Q: The target is a bacterial plasmid stabilization system protein, with this sequence: MKLNFMYEIRFSGAKAKKDFKNLLKKCNSNVKRRLEDRLKKSPYLSANYSDQLSKIEKKQAYFCYPLSGSNRILYIVIEEAKTVMIFFSGNDDAEQRFLKFHGKKKVNL

The starting binder is a nanobody, numbered sequentially along its chain: EVQLVESGGGLVQTGDSLRLSCAASGSTSRISQSAWFRQAPGKQRELVARVNLSGSAYYADFAKVRFTISRDTAKQTVYLQMSSLRPEDTAVYYCAVVRDVDDYWGQGTQVTVSS

Predicted starting complex, target first:
């Protein structure tokens, strides 16, 4: 069965867009195609995580698409807008620094 | 390769319950995510529910109260228990799994809910 593209990709900011594009330069065409299909057709099928945002509020769920070299793309899905918003692209060290900078902890769901 | 076969669809009345099954065969040892999607005529496909290896489930808003996704790992089967069915639940229901980096889809099973 073939899926139609249902989601548009957006970025949380200019840095997220730049990092994503730089990461894609390292990917061959097959990897890019699988990533595009995941994000635009079946974004909920990636691994799902939450973060600890604050003492008062609920966890915010996000998705992780793994790539080679411990690289990963983190995104949320805004279903009402049919949008995948990418907020991080990088390796595991960069992710750890990103989460620490934003005062967040990764919690597996 | 993974092959998926959905079953359990049919014609039912508003308020009925129905259990869909998705049997997986082939190289099933590394399935990390299992899911149900649905597509009504003229509409885009939408997620119904997804379950991971730990048994943690994620549901679309419309499904949170009325539907339950579950797995039977011994039978390599994923279920969707649907209750309090409504005409707007009428759709083809598709099973999907993720094995490693690849997605696999079933052919779909029709669910029709009459008023």
């Amino acid at each position: 069965m073939k899926l139609n593209f249902m989601y548009e990709i957006r970025f949380s900011g200019a840095k997220a867009k730049k990092d994503f594009k730089n990461l894609l330069k390292k990917c061959n065409s097959n990897v890019k195609r699988r990533l595009e299909d995941r994000l635009k057709k079946s974004p909920y099928l990636s691994a799902n995580y939450s973060d600890q945002l604050s003492k008062i509020e609920k966890k915010q769920a996000y998705f992780c698409y793994p790539l080679s070299g411990s690289n990963r793309i983190l995104y949320i899905v805004i279903e009402e807008a049919k949008t995948v918003m990418i907020f991080f692209s990088g390796n595991d060290d960069a992710e750890q620094r990103f989460l620490k900078f934003h005062g967040k902890k990764k919690v597996n769901l | 390769e993974v092959q998926l076969v959905e079953s359990g669809g049919g014609l039912v009345q508003t308020g009925d319950s129905l259990r869909l099954s998705c049997a997986a065969s082939g190289s099933t040892s590394r399935i990390s995510q299992s899911a149900w999607f649905r597509q009504a005529p003229g509409k885009q496909r939408e997620l119904v529910a997804r379950v991971n290896l730990s048994g943690s489930a994620y549901y679309a808003d419309f499904a949170k109260v009325r539907f339950t996704i579950s797995r039977d790992t011994a039978k390599q089967t994923v279920y969707l228990q649907m209750s309090s069915l409504r005409p707007e639940d009428t759709a083809v229901y598709y099973c999907a799994v993720v094995r490693d980096v690849d997605d696999y889809w079933g052919q779909g099973t029709q669910v029709t809910v009459s008023s």

A: All structures and outcomes here are computed predictions, untested by experiment.

Q: Does V101P, in the binder's CDR3, make association with the target less stable?

A: No, predicted stability is about the same. Proline rests against target R34 as valine does, so one small nonpolar side chain seems to stand in for another. Binder R50 and D103 also meet target L45, to no clear benefit. The starting design remains the reference, the best so far.

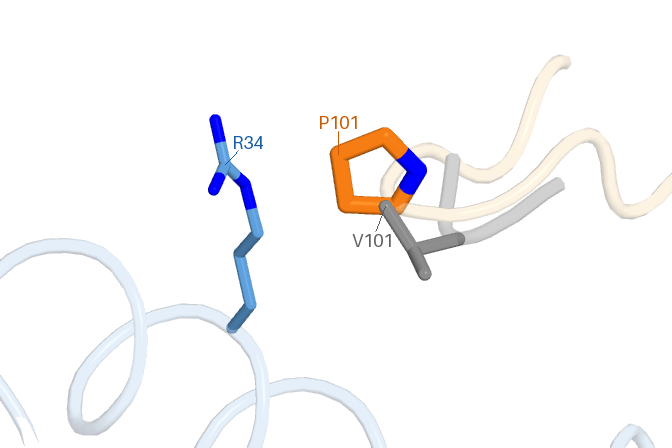
V101P beside target R34, with the old side chain gray, the new one orange and target residues blue. In every panel, a dashed line is a polar contact in that particular model; the discussion ignores those that don't recur across predictions.

Q: Does binding get worse or better with D103T, also in CDR3?

A: Worse, the predictions say. The aspartate forms a salt bridge with target R38 and a hydrogen bond with target S42. Threonine can hydrogen-bond but has no charge, and the mutant has no reliable placement on the target. The salt bridge probably matters, and the reference keeps D103.

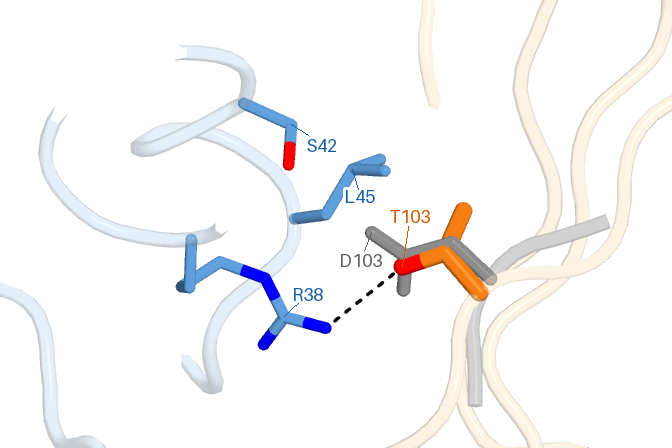
D103T with target R38, S42 and L45.

Q: Would the CDR3 pair D102Y and D103E strengthen the binder's grip?

A: No, modelled binding stays roughly where it was. Glutamate preserves the bonds to target R38 and S42 and lies against L45, while tyrosine turns a glancing contact with target R34 into a fuller one. Binder R45 gains a hydrogen bond to the backbone of target K41 but leaves M1. Either acid seems workable at 103, at least in this pairing. Neither change is kept.

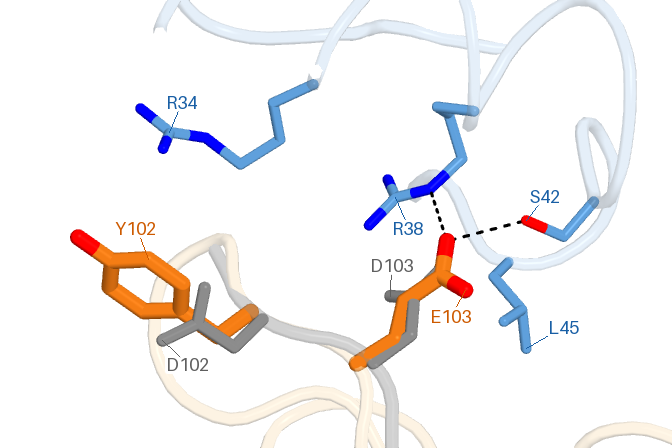
D102Y and D103E with target R34, R38, S42 and L45.

Q: Does A35Y, in CDR1, bind more tightly than the reference?

A: No, it is predicted to bind far less tightly and is dropped. The alanine only grazes target L45, and with tyrosine no dependable complex emerges. A light contact need not mean spare room: the ring may simply be too large here.

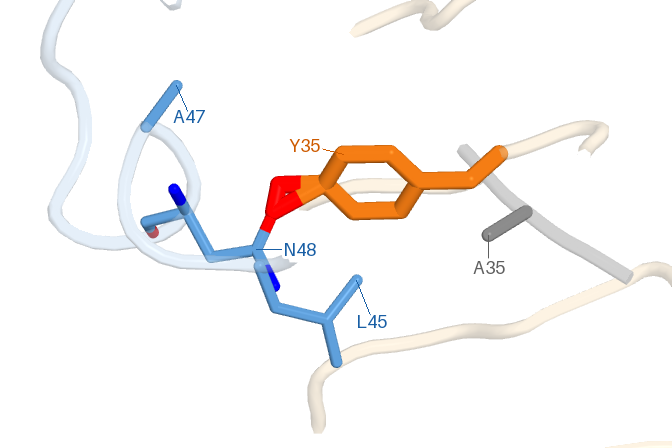
A35Y with target L45, A47 and N48.

Q: Would a mutant with V98T and D103Y, both in CDR3, be preferred over the reference?

A: No, the reference is expected to bind far better. Threonine puts a hydroxyl where valine meets the nonpolar target L45, and tyrosine removes the charge that pairs with target R38. The mutant's position is uncertain, and either change or both could be responsible.

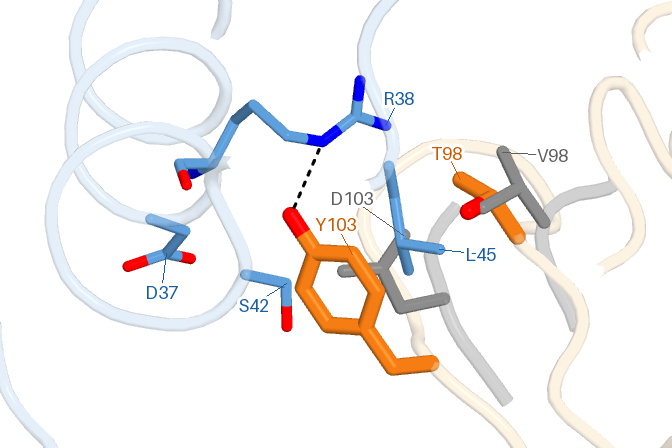
V98T and D103Y with target D37, R38, S42 and L45.

Q: Does V101Y in CDR3 make the association less stable?

A: No, the computed association becomes more stable. Tyrosine lies against target R34 as valine does, and binder R45 gains a hydrogen bond to the backbone of target K41. A flat ring may suit arginine's broad, charged end better than valine can. This mutant becomes the reference.

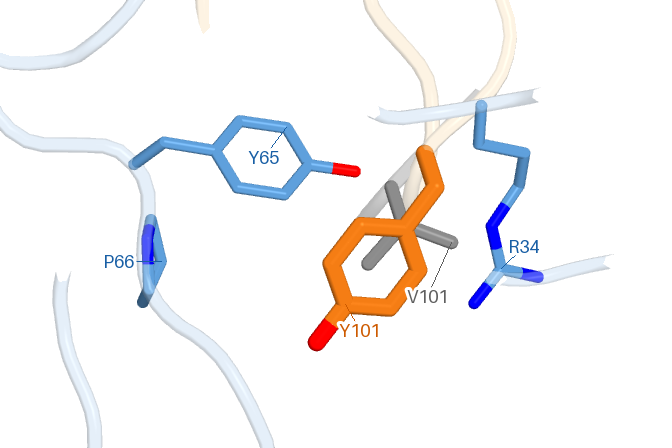
V101Y with target R34, Y65 and P66.

Q: Is binding worse or better with Y58V, in CDR2?

A: Much worse, by prediction. The tyrosine nestles against target Y44, A61 and F63, a largely aromatic patch. Valine is hydrophobic too, but probably too short to cover it, and the mutant finds no settled position. Y58 stays.

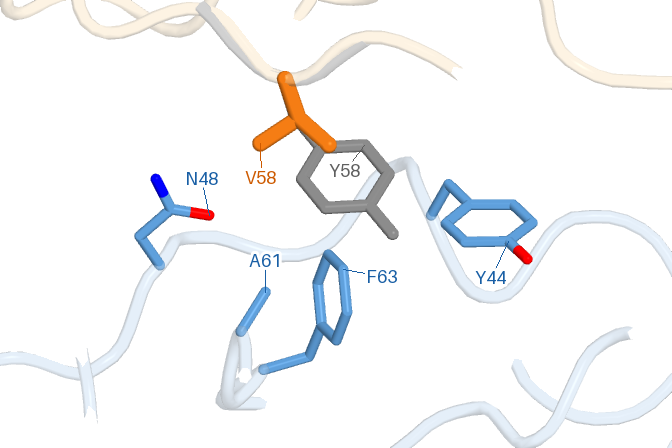
Y58V laid onto the earlier design's pose, with target Y44, N48, A61 and F63.

Q: Would A35P in CDR1 together with Y101S in CDR3 strengthen the grip?

A: No, the predicted grip weakens greatly, and both are discarded. Serine gives up the ring that meets target R34, while proline may distort the binder's backbone near target L45. With no trustworthy structure of the complex, their effects cannot be separated.

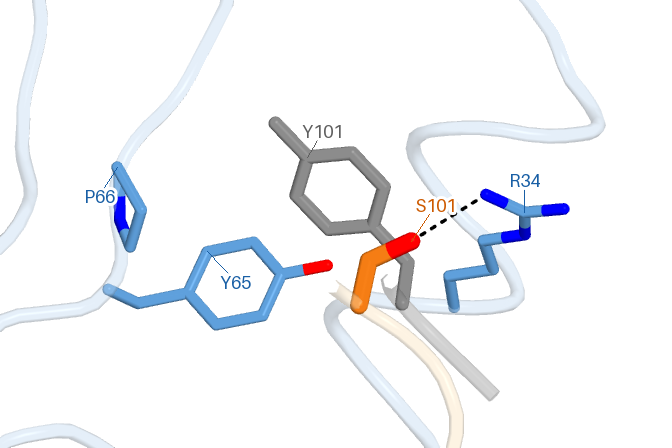
Y101S with target R34, Y65 and P66.

Q: Does Y58P in CDR2 bind more tightly than the reference?

A: No, far less tightly in the prediction, so it is not kept. Proline's small ring is unlikely to span target Y44, A61 and F63 as tyrosine does, and it restricts the backbone too. How this mutant would dock is unresolved.

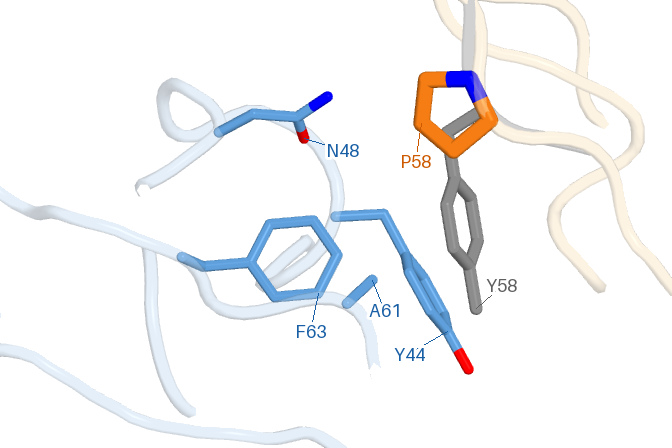
Y58P laid onto the earlier design's pose, with target Y44, N48, A61 and F63.

Q: Would S56Y in CDR2 with Y101L in CDR3 be preferred for engaging the target?

A: No, the reference is predicted to bind better. Binder S56 has no consistent target contact, so tyrosine adds bulk of unknown use, while leucine replaces the aromatic ring against target R34. The mutant cannot be placed with confidence, and neither change can be singled out.

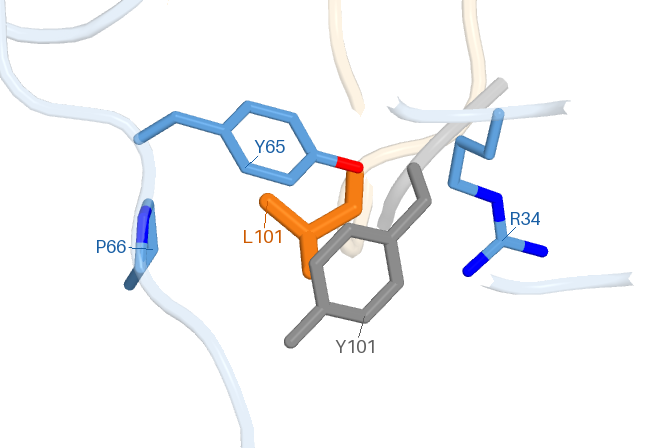
Y101L with target R34, Y65 and P66.

Q: Does Y101D in CDR3 make the association less stable?

A: No, it is modelled as more stable. Where tyrosine leans on target R34, aspartate forms a salt bridge with target R38, touches and hydrogen-bonds to target Y65, and bonds to R34 through its own backbone. Binder Q33 also meets target A47. An acid plausibly suits this arginine-rich surface, and the mutant becomes the reference.

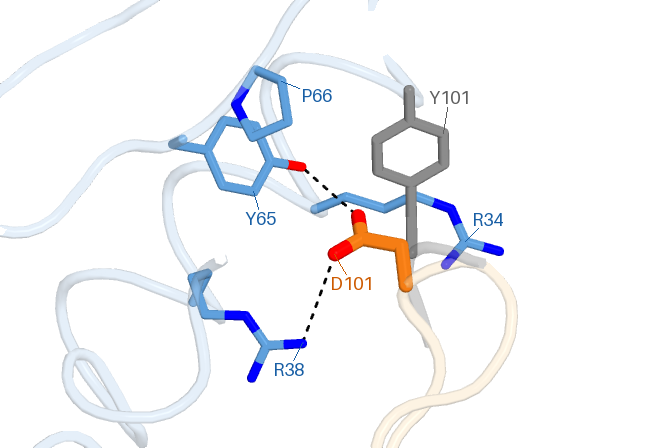
Y101D with target R34, R38, Y65 and P66.

Q: Does binding get worse or better with D101S at that CDR3 position?

A: Most likely much worse. Serine merely brushes target R34 and R38, losing the salt bridge and the hold on target Y65. Being small and polar is apparently not enough; it offers neither aspartate's charge nor tyrosine's broad surface. D101 stays.

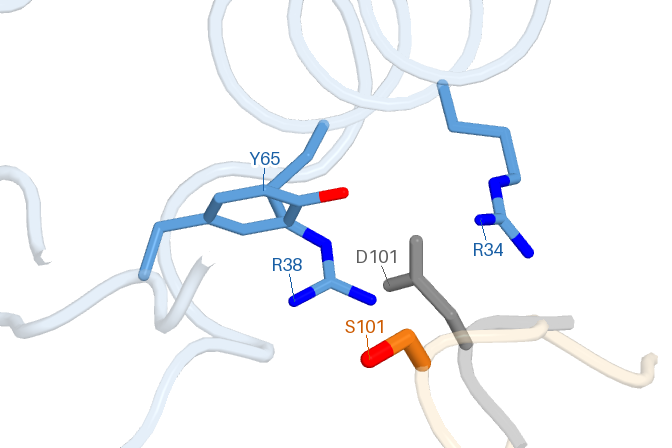
D101S with target R34, R38 and Y65.

Q: Would Y58G in CDR2 strengthen the grip?

A: No, it sharply weakens the expected grip and is set aside. Glycine leaves no side chain to cover target Y44, A61 and F63, and no convincing bound arrangement appears. As with valine and proline, losing the aromatic surface is the likely cause.

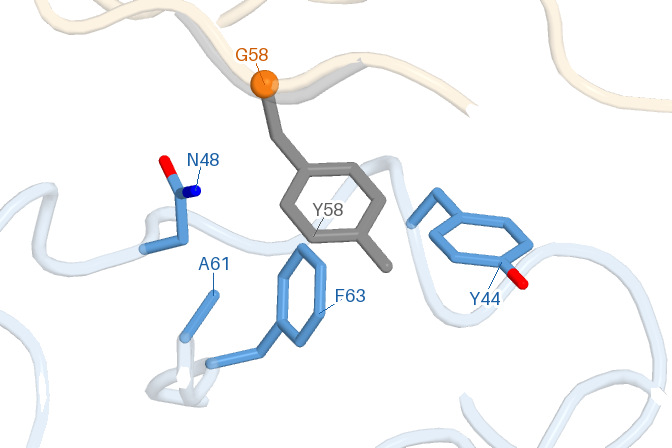
Y58G laid onto the earlier design's pose, with target Y44, N48, A61 and F63.

Q: Does a mutant with Y58W in CDR2 and D101G in CDR3 bind more tightly than the reference?

A: No, it is computed to bind far less tightly, and the reference stands. Tryptophan offers a larger ring system to the target's Y44 patch, while glycine removes the side chain that holds target R38 and Y65. The complex is too uncertain to interpret. Losing D101 could be enough by itself, so tryptophan's effect remains open.

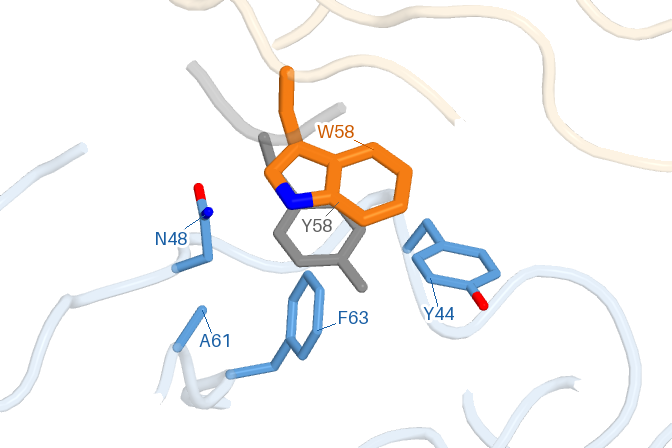
Y58W with target Y44, N48, A61 and F63.

Q: Would V98L in CDR3 be preferred over the reference?

A: No, the predictions strongly favor the reference. Valine sits against target L45, whereas the longer leucine only skims L45 and R38. Binder D103 picks up contact with L45, but binder Q33 loses target A47. Both side chains are hydrophobic, so shape seems to be what counts.

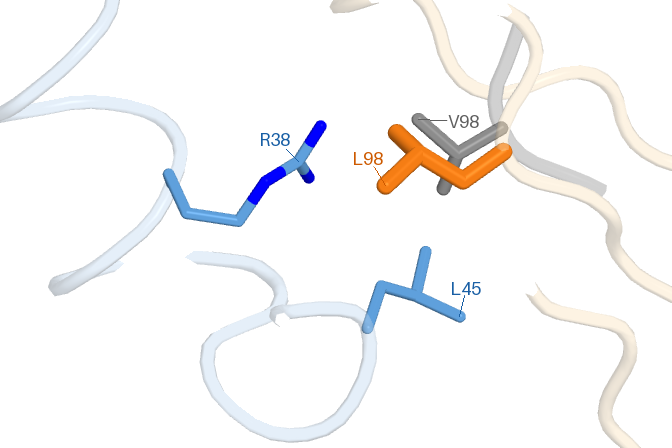
V98L with target R38 and L45.

Q: Do R50S in CDR2 and D101H in CDR3 make the association less stable?

A: No, predicted stability improves, and both are carried into the new reference. Serine gives up arginine's hydrogen bond to the backbone of target Y44 and makes only slight contact with Y44 and N48. Histidine trades aspartate's salt bridge and hydrogen bonds for close contact with target R34, Y65 and P66. Meanwhile, binder Q33 reaches target L45, and both Q33 and the backbone of binder S56 hydrogen-bond to target N48. Removing the long arginine may let these neighbors approach, and histidine's ring may suit its surroundings, but neither change is tested alone.

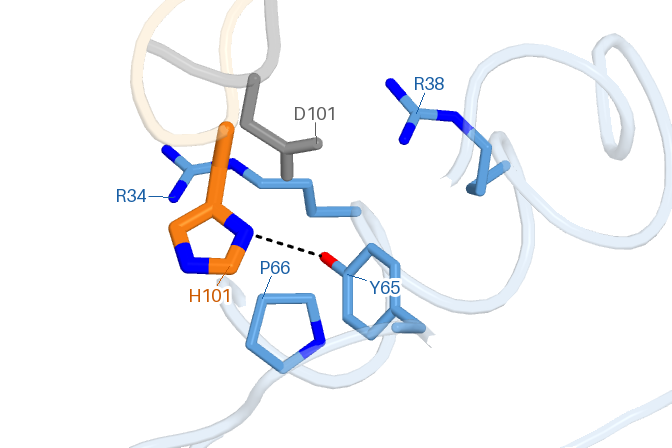
D101H with target R34, R38, Y65 and P66.

Q: Which design is best overall?

A: The one differing from the start by R50S and V101H. It is predicted to bind far better than the starting design, with moderate confidence in the interface. Its sequence is: EVQLVESGGGLVQTGDSLRLSCAASGSTSRISQSAWFRQAPGKQRELVASVNLSGSAYYADFAKVRFTISRDTAKQTVYLQMSSLRPEDTAVYYCAVVRDHDDYWGQGTQVTVSS

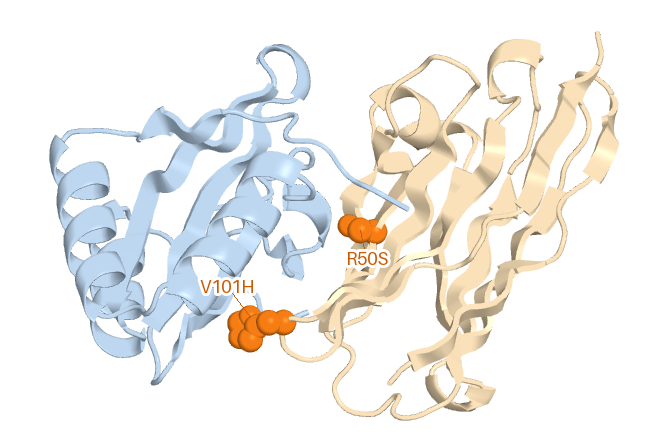
The whole final complex, with the target pale blue, the binder pale orange and side chains that differ from the start as orange spheres.

Q: What does this target want from a binder?

A: The predictions favor tyrosine at binder position 58, covering target Y44, A61 and F63, and an acid at 103 to pair with target R38. Around target L45 they favor compact nonpolar side chains, valine at 98 and alanine at 35. Position 101, facing target R34, does best with an aspartate that reaches R38 and Y65 or with an aromatic ring: tyrosine, or histidine accompanied by serine at 50.

In the final model, binder Q33, N52 and S56 supply hydrogen bonds around target N48. Framework residues complete the interface, with binder F37 against target L45, binder L47 against target Y44, and binder R45 and W105 against target M1 and L3. These supporting contacts are not tested individually.

The predictions argue against shrinking binder Y58, removing the charge at 103, placing serine at 101, or enlarging the side chains at 35 and 98.